A binder for this site on YlbF, a regulatory protein from Brevibacillus, had to cover a largely nonpolar stretch of helices while accommodating the charged and polar groups around it. Leucine, isoleucine and alanine offered surfaces to pack against, whereas aspartate, glutamate and asparagine needed either water or a hydrogen-bonding partner.

The target sequence was: MIDIPSELDMASLLYEADHLAIMINESQEVNDYLQTKQAMENDEKVLLYIQRFERKKLDYEEVQRFGKYHPDFHKVMAEIRELKQSYEALPTVREFKKAEASLDQLLYQVGRVIADSVSESVKVPSNNPIMEAMASGCGTGGSCGCGNKEKKHA

The starting design, a 70-residue minibinder, was: ESMLERRAKENVKIAEEAVKEREKKGGLSKKEKERIAIQKEALKKYKEKADKGESFIQAYLISFVIILAN

Predicted complex (target, then binder):
Amino acid sequence: MIDIPSELDMASLLYEADHLAIMINESQEVNDYLQTKQAMENDEKVLLYIQRFERKKLDYEEVQRFGKYHPDFHKVMAEIRELKQSYEALPTVREFKKAEASLDQLLYQVGRVIADSVSESVKVPSNNPIMEAMASGCGTGGSCGCGNKEKKHA
Amino acid sequence: ESMLERRAKENVKIAEEAVKEREKKGGLSKKEKERIAIQKEALKKYKEKADKGESFIQAYLISFVIILAN
């Protein structure tokens, strides 16, 4: 039952949201997400690629210190790009990314329904609707440039 | 920690900031203070559950609803 926000009982609203979250936790999308995440975290190839990224990051910093017209700058950037592509092609990374996208879609659909019940003018914080994935993931609903990405410092 | 897990933590922070801003503006009725207390307790509860490695889905949805309520 969807509550109307007039004389809103906040405790009842949050109880219903928690119940919905429990139902989502039992979904196939969440199970696939957890399975693939564990597989990726146990993959020794993933760990090796992370180490290679760290070495290339040092090379990039060294090239950048020598100047922006350095001929090797372009080569180093291409090598980093190729390393990223190889990392993302790893089977465990690919399967995790697929499961993550499916769960993201589920969460978006659930959030859309909730937001529509409150007000059709309310924007769902989008992880990746098709339009927002194409638009770099910011600038929706006036929260442009906000730091969902800026909070990733670990 | 995945993108979705980070986003859930960010939503909790956004919800906490929204509650603090509402509280800071003042002029709150007794009923509004009770709503804010319920929101704070929920955010605390699900933030702790997420930190223990329990599902981030609850933290995500609870914070999302609190953001909409504010």

Its third helix lay along the nonpolar stretch, flanked by contacts from the other two. Each mutant was made from the template, meaning the best design so far, and compared with it. All structures and effects on binding were computed, and none was tested experimentally.

The first mutant combined Ser2→Gly and Ile57→Glu. Ser2 had hydrogen-bonded to the target's Tyr33, and Ile57 had packed against its Ala21, Ile24, Asn25 and Leu107. Predicted binding was reduced, and no reliable pose emerged. Burying a carboxylate among mostly nonpolar groups was probably costly, though losing the serine may also have mattered.

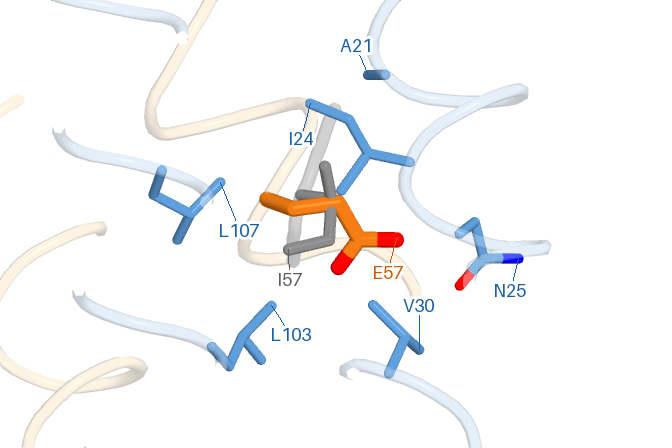
Ile57→Glu near the target's Ala21, Ile24 and Leu107, with the old side chain gray, the new one orange and target residues blue. Throughout, dashed lines are the polar contacts of just the one model drawn; the text goes by what most predictions agree on, which may be fewer bonds.

Next came Arg6→Phe and Phe64→Tyr. Arg6 had no persistent target contact, while Phe64 rested on the target's Gly111, Ile114 and Pro125. Predicted binding was essentially unchanged. Phe6 stayed clear of the target, and Tyr64 lost Pro125 but hydrogen-bonded to the Gly111 backbone, perhaps an even trade.

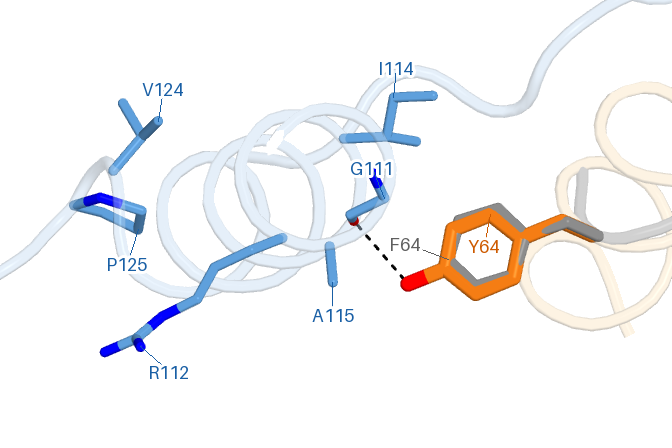
Phe64→Tyr beside the target's Gly111, Ile114 and Pro125.

Leu61→Ile reshaped a side chain that lay on the target's Leu20 and Ala21. The modelled interaction stayed about as strong. Ile61 met Ala17, Ala21 and Ile24 instead, suggesting that this patch accepted either isomer.

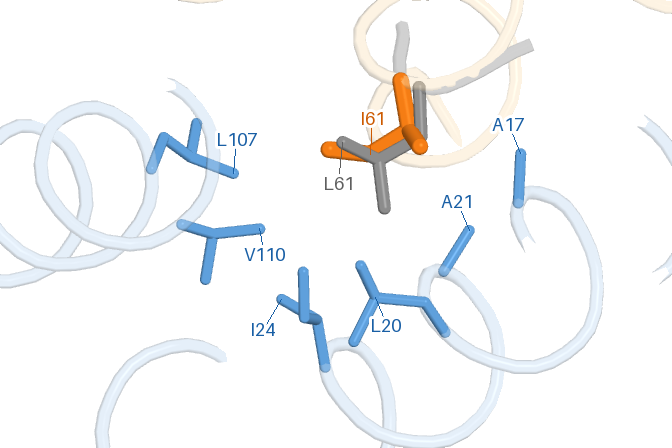
Leu61→Ile among the target's Ala17, Leu20, Ala21 and Ile24.

Asp51→Glu lengthened a second-helix residue with no lasting target contact. The prediction hardly moved. Glu51 kept the same charge and likewise found no partner.

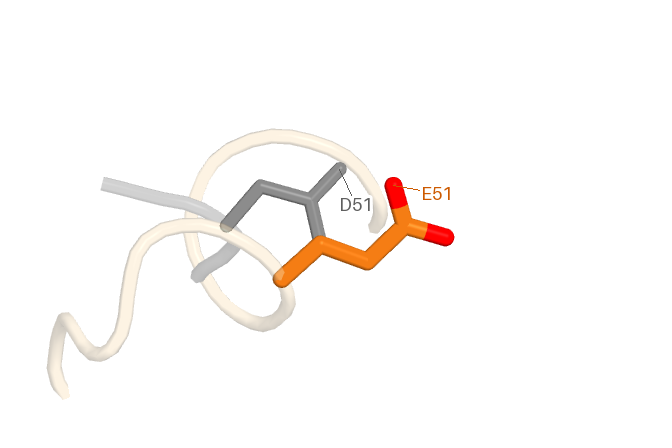
Asp51→Glu, with no target residue close enough to draw.

Leu4→Asn was paired with Phe64→Trp. Leu4 had packed against the target's Glu100, Leu103 and Asp104, and Phe64 against Gly111, Ile114 and Pro125. This mutant was predicted to bind more weakly and could not be placed with confidence. Lost nonpolar packing at position 4, crowding at 64, or both could have been responsible.

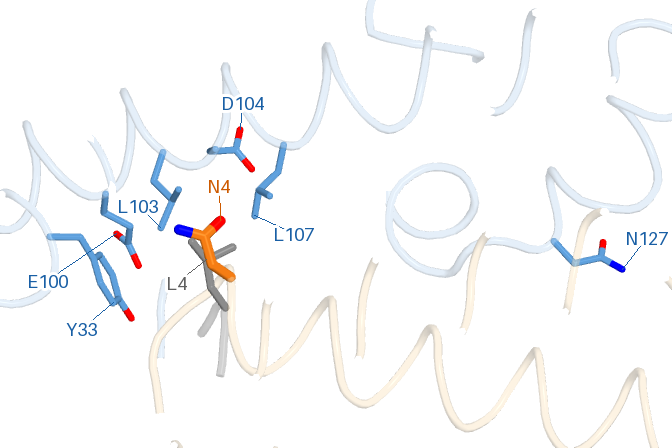
Leu4→Asn near the target's Glu100, Leu103 and Asp104.

Tyr46→Trp replaced a residue that both packed against and hydrogen-bonded to the target's Asp18. Predicted binding remained similar. Trp46 kept only the packing, and the bond from the binder's Ser55 to the target's Asn25 also disappeared, so neither hydrogen bond seemed essential.

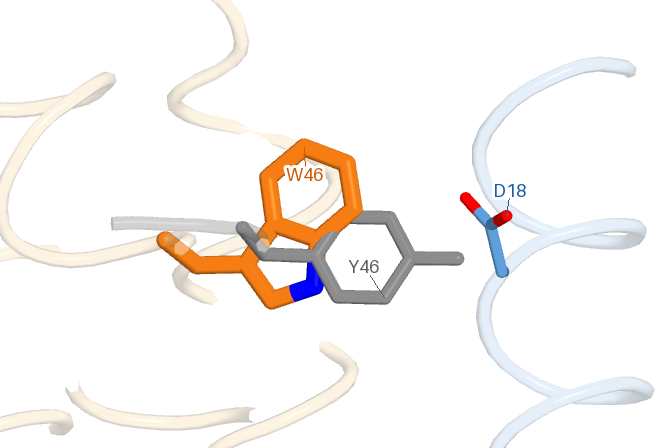
Tyr46→Trp beside the target's Asp18.

Ala50→Ile and Ala69→Leu enlarged two small residues: Ala50 had no regular target contact, and Ala69 only grazed the target's Met10. The pair came out ahead in the prediction and became the template. Leu69 packed on Met10, and neighbouring Leu68 gained the target's Ile114 and Ala115, although Val65 lost its Leu13. Added nonpolar burial was a plausible cause, but Ile50, still away from the target, might have helped through the binder's fold.

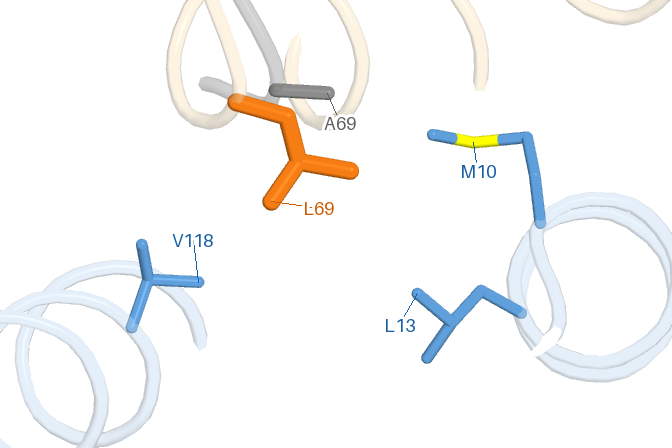
Ala69→Leu near the target's Met10, Leu13 and Val118.

On this template, Ile57→Ala was combined with Gln58→Val. Ile57 had filled the space among the target's Ala21, Ile24, Asn25, Val30 and Leu107, while Gln58 hydrogen-bonded to its Asp18. Predicted binding was far weaker, with no dependable pose. Alanine probably left a cavity and valine could not supply the hydrogen bond, but their separate costs were unknown.

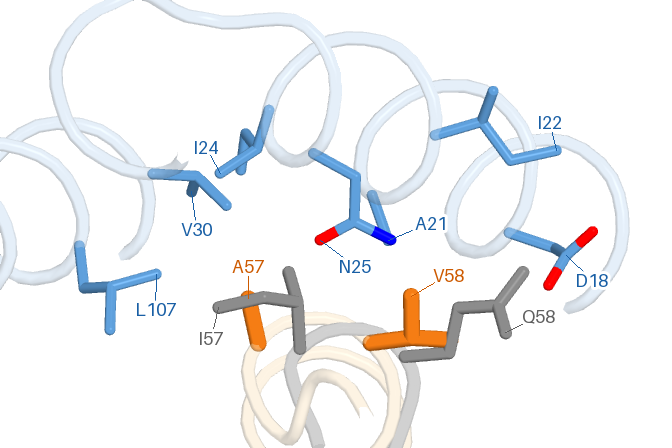
Ile57→Ala and Gln58→Val facing the target's Asp18, Ala21, Ile24 and Leu107.

Arg35→Lys and Gln39→Ile altered two second-helix residues that leaned on the target's Met10. The modelled interaction got weaker. Both replacements still touched Met10, and the binder's Leu69 even gained the target's Leu13, so the contacts did not explain the loss.

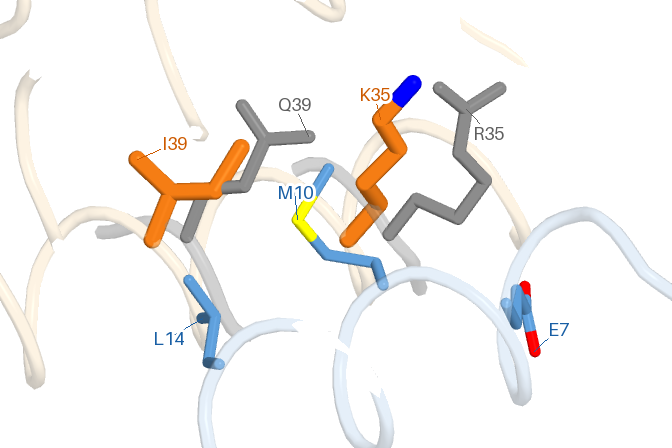
Arg35→Lys and Gln39→Ile near the target's Glu7, Met10 and Leu14.

Lys31→Tyr changed a residue that just brushed the target's Glu7. Predicted binding held steady. The ring made equally marginal contact, apparently too peripheral to count.

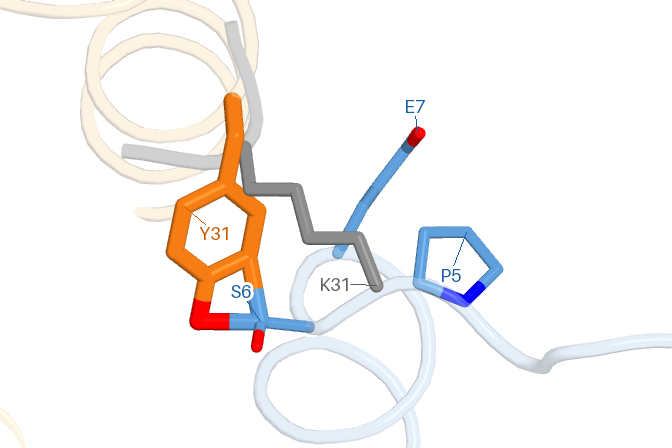
Lys31→Tyr near the target's Pro5, Ser6 and Glu7.

Ser2→Thr was tried with Gln39→Met. Ser2 had touched the target's Tyr33 and Phe96, and Gln39 its Met10. Predicted binding improved, and both mutations were carried forward. Thr2 preserved the hydrogen bond to Tyr33 and added packing on Lys37. Met39 stayed on Met10, while the binder's Val65 and Leu69 picked up the target's Leu13. Threonine's extra methyl or methionine's flexible nonpolar chain may have improved the fit.

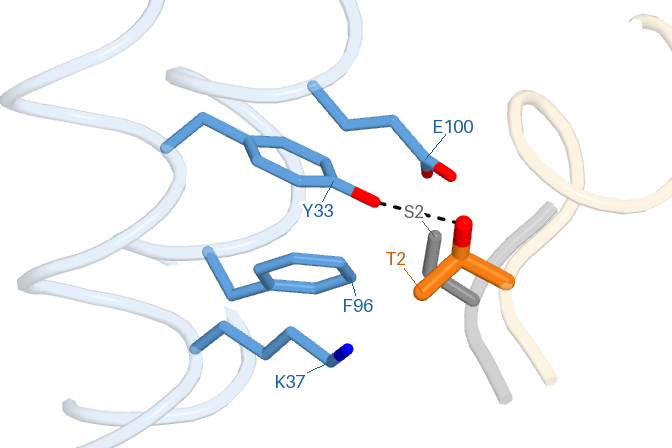
Ser2→Thr beside the target's Tyr33, Lys37 and Phe96.

Phe56→Trp and Ile62→His followed. Phe56 had rested on the target's Tyr33, and Ile62 on its Leu14, Ala17 and Asp18. The mutant came out far behind in the prediction, and its binding mode was uncertain. A polar imidazole may have suited the Leu14 patch poorly, or tryptophan may have been too bulky.

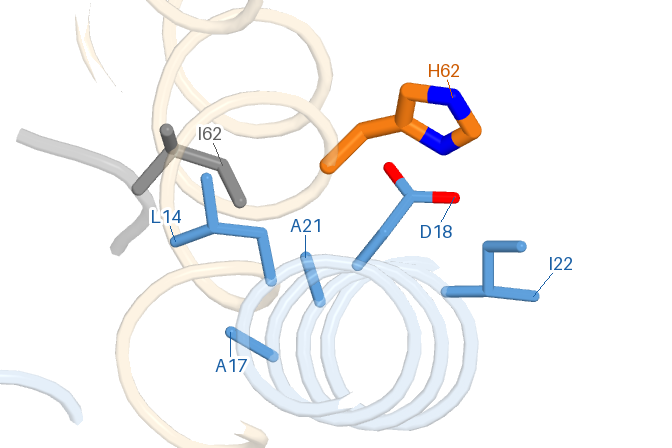
Ile62→His, overlaid on the template's pose, near the target's Leu14, Ala17 and Asp18.

Leu4→Phe came with Arg22→His. Leu4 had contacted the target's Glu100, Leu103 and Asp104, and Arg22 had hydrogen-bonded to its Ile2 backbone. Predicted binding was about the same. Phe4 additionally reached the target's Tyr33 and Leu107, but the binder's Thr2 lost Tyr33 and Phe96, and His22 made no stable contact. Gains and losses may have cancelled.

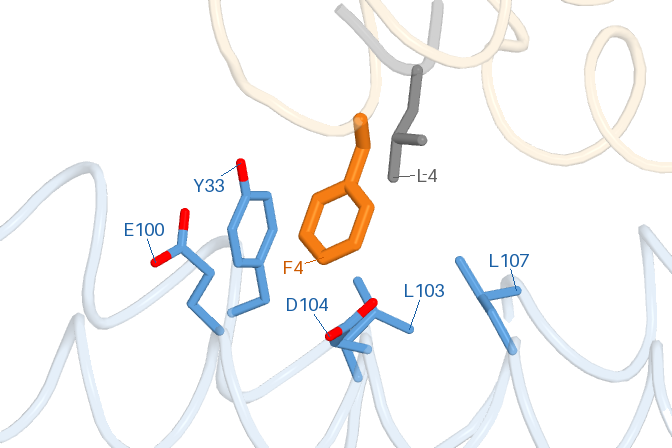
Leu4→Phe among the target's Tyr33, Glu100, Leu103 and Leu107.

Leu4→Ala, made alone, trimmed the side chain that packed against those same target residues, Glu100, Leu103 and Asp104. It was predicted to bind more weakly. Ala4 offered only a backbone hydrogen bond to Glu100. Together with the asparagine and phenylalanine mutants, this suggested a need for nonpolar bulk here.

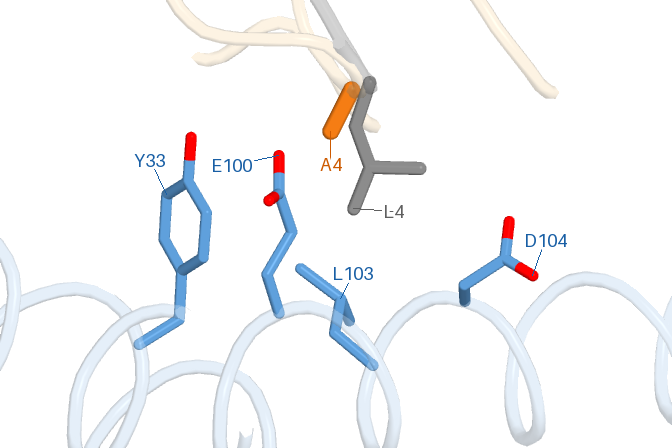
Leu4→Ala opposite the target's Glu100, Leu103 and Asp104.

Gln58→Asn and Leu68→Val shortened two third-helix residues. Gln58 had hydrogen-bonded to the target's Asp18, and Leu68 had covered its Ile114 and Ala115. Predicted binding was reduced. Asn58 bonded to both Asp18 and Asn25, while Val68 touched Val118 instead of leucine's partners. The extra hydrogen bond perhaps failed to repay lost packing, and both replacements also tend to favor helices less.

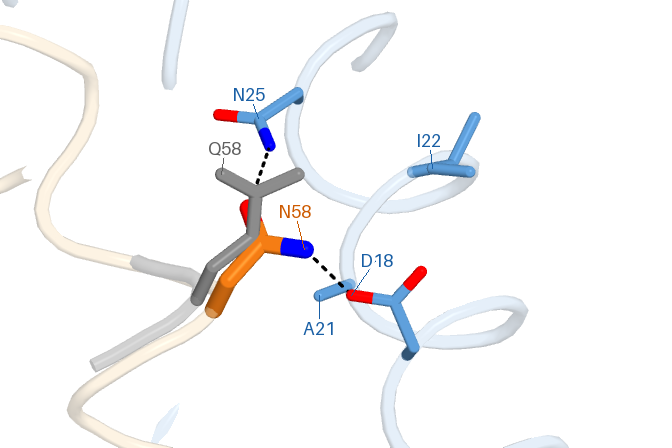
Gln58→Asn near the target's Asp18, Ala21 and Asn25.

Glu1→Ser changed the binder's N-terminal residue, which had no sustained target contact. The modelled interaction got stronger, and the mutation was kept. Ser1 had no steady partner either, so contacts gave no explanation. Removing a negative charge from a segment near the target's Glu100 and Asp104 was one possibility.

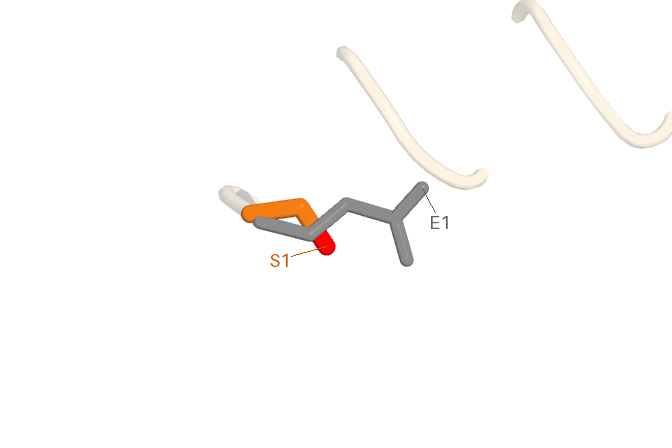
Glu1→Ser, with no target residue near enough to show.

That mutant was the best overall, carrying Glu1→Ser, Ser2→Thr, Gln39→Met, Ala50→Ile and Ala69→Leu. It had a confidently modelled interface and was predicted to bind far more tightly than the starting design.

Its sequence was: STMLERRAKENVKIAEEAVKEREKKGGLSKKEKERIAIMKEALKKYKEKIDKGESFIQAYLISFVIILLN

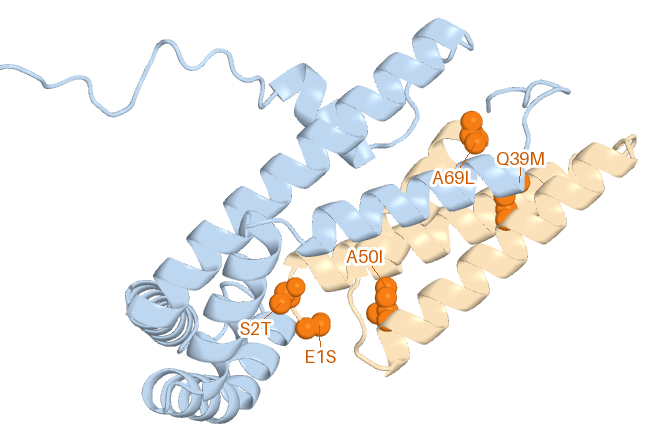
The final complex, with the target pale blue, the binder pale orange and side chains that differ from the start as orange spheres.

For this target, the predictions favored a continuous nonpolar face on the binder's third helix. Ile57, Leu61 and Ile62 covered the target from Leu14 to Val30, Phe64 and Leu68 lay around its Ile114, and Val65 and Leu69 met its Leu13. Position 61 accepted isoleucine and position 64 tyrosine. The target's Met10 was covered by the binder's Arg35, Ile38, Met39 and Leu69. At the N-terminus, the predictions favored serine at position 1 and a large nonpolar residue at 4, with threonine at 2 supported only alongside Met39.

Polar groups lined the edges, with the binder's Gln58 hydrogen-bonding to the target's Asp18 or Asn25, and its Glu5 and Arg7 pairing with the target's Lys37 and Asp104. Extra hydrogen bonds did not reliably improve predicted binding. The clearest thing to avoid was shrinking Leu4. Evidence from paired mutations also argued against charge or a small side chain at 57, histidine at 62, tryptophan at 56 or 64, and shorter residues at 58 and 68.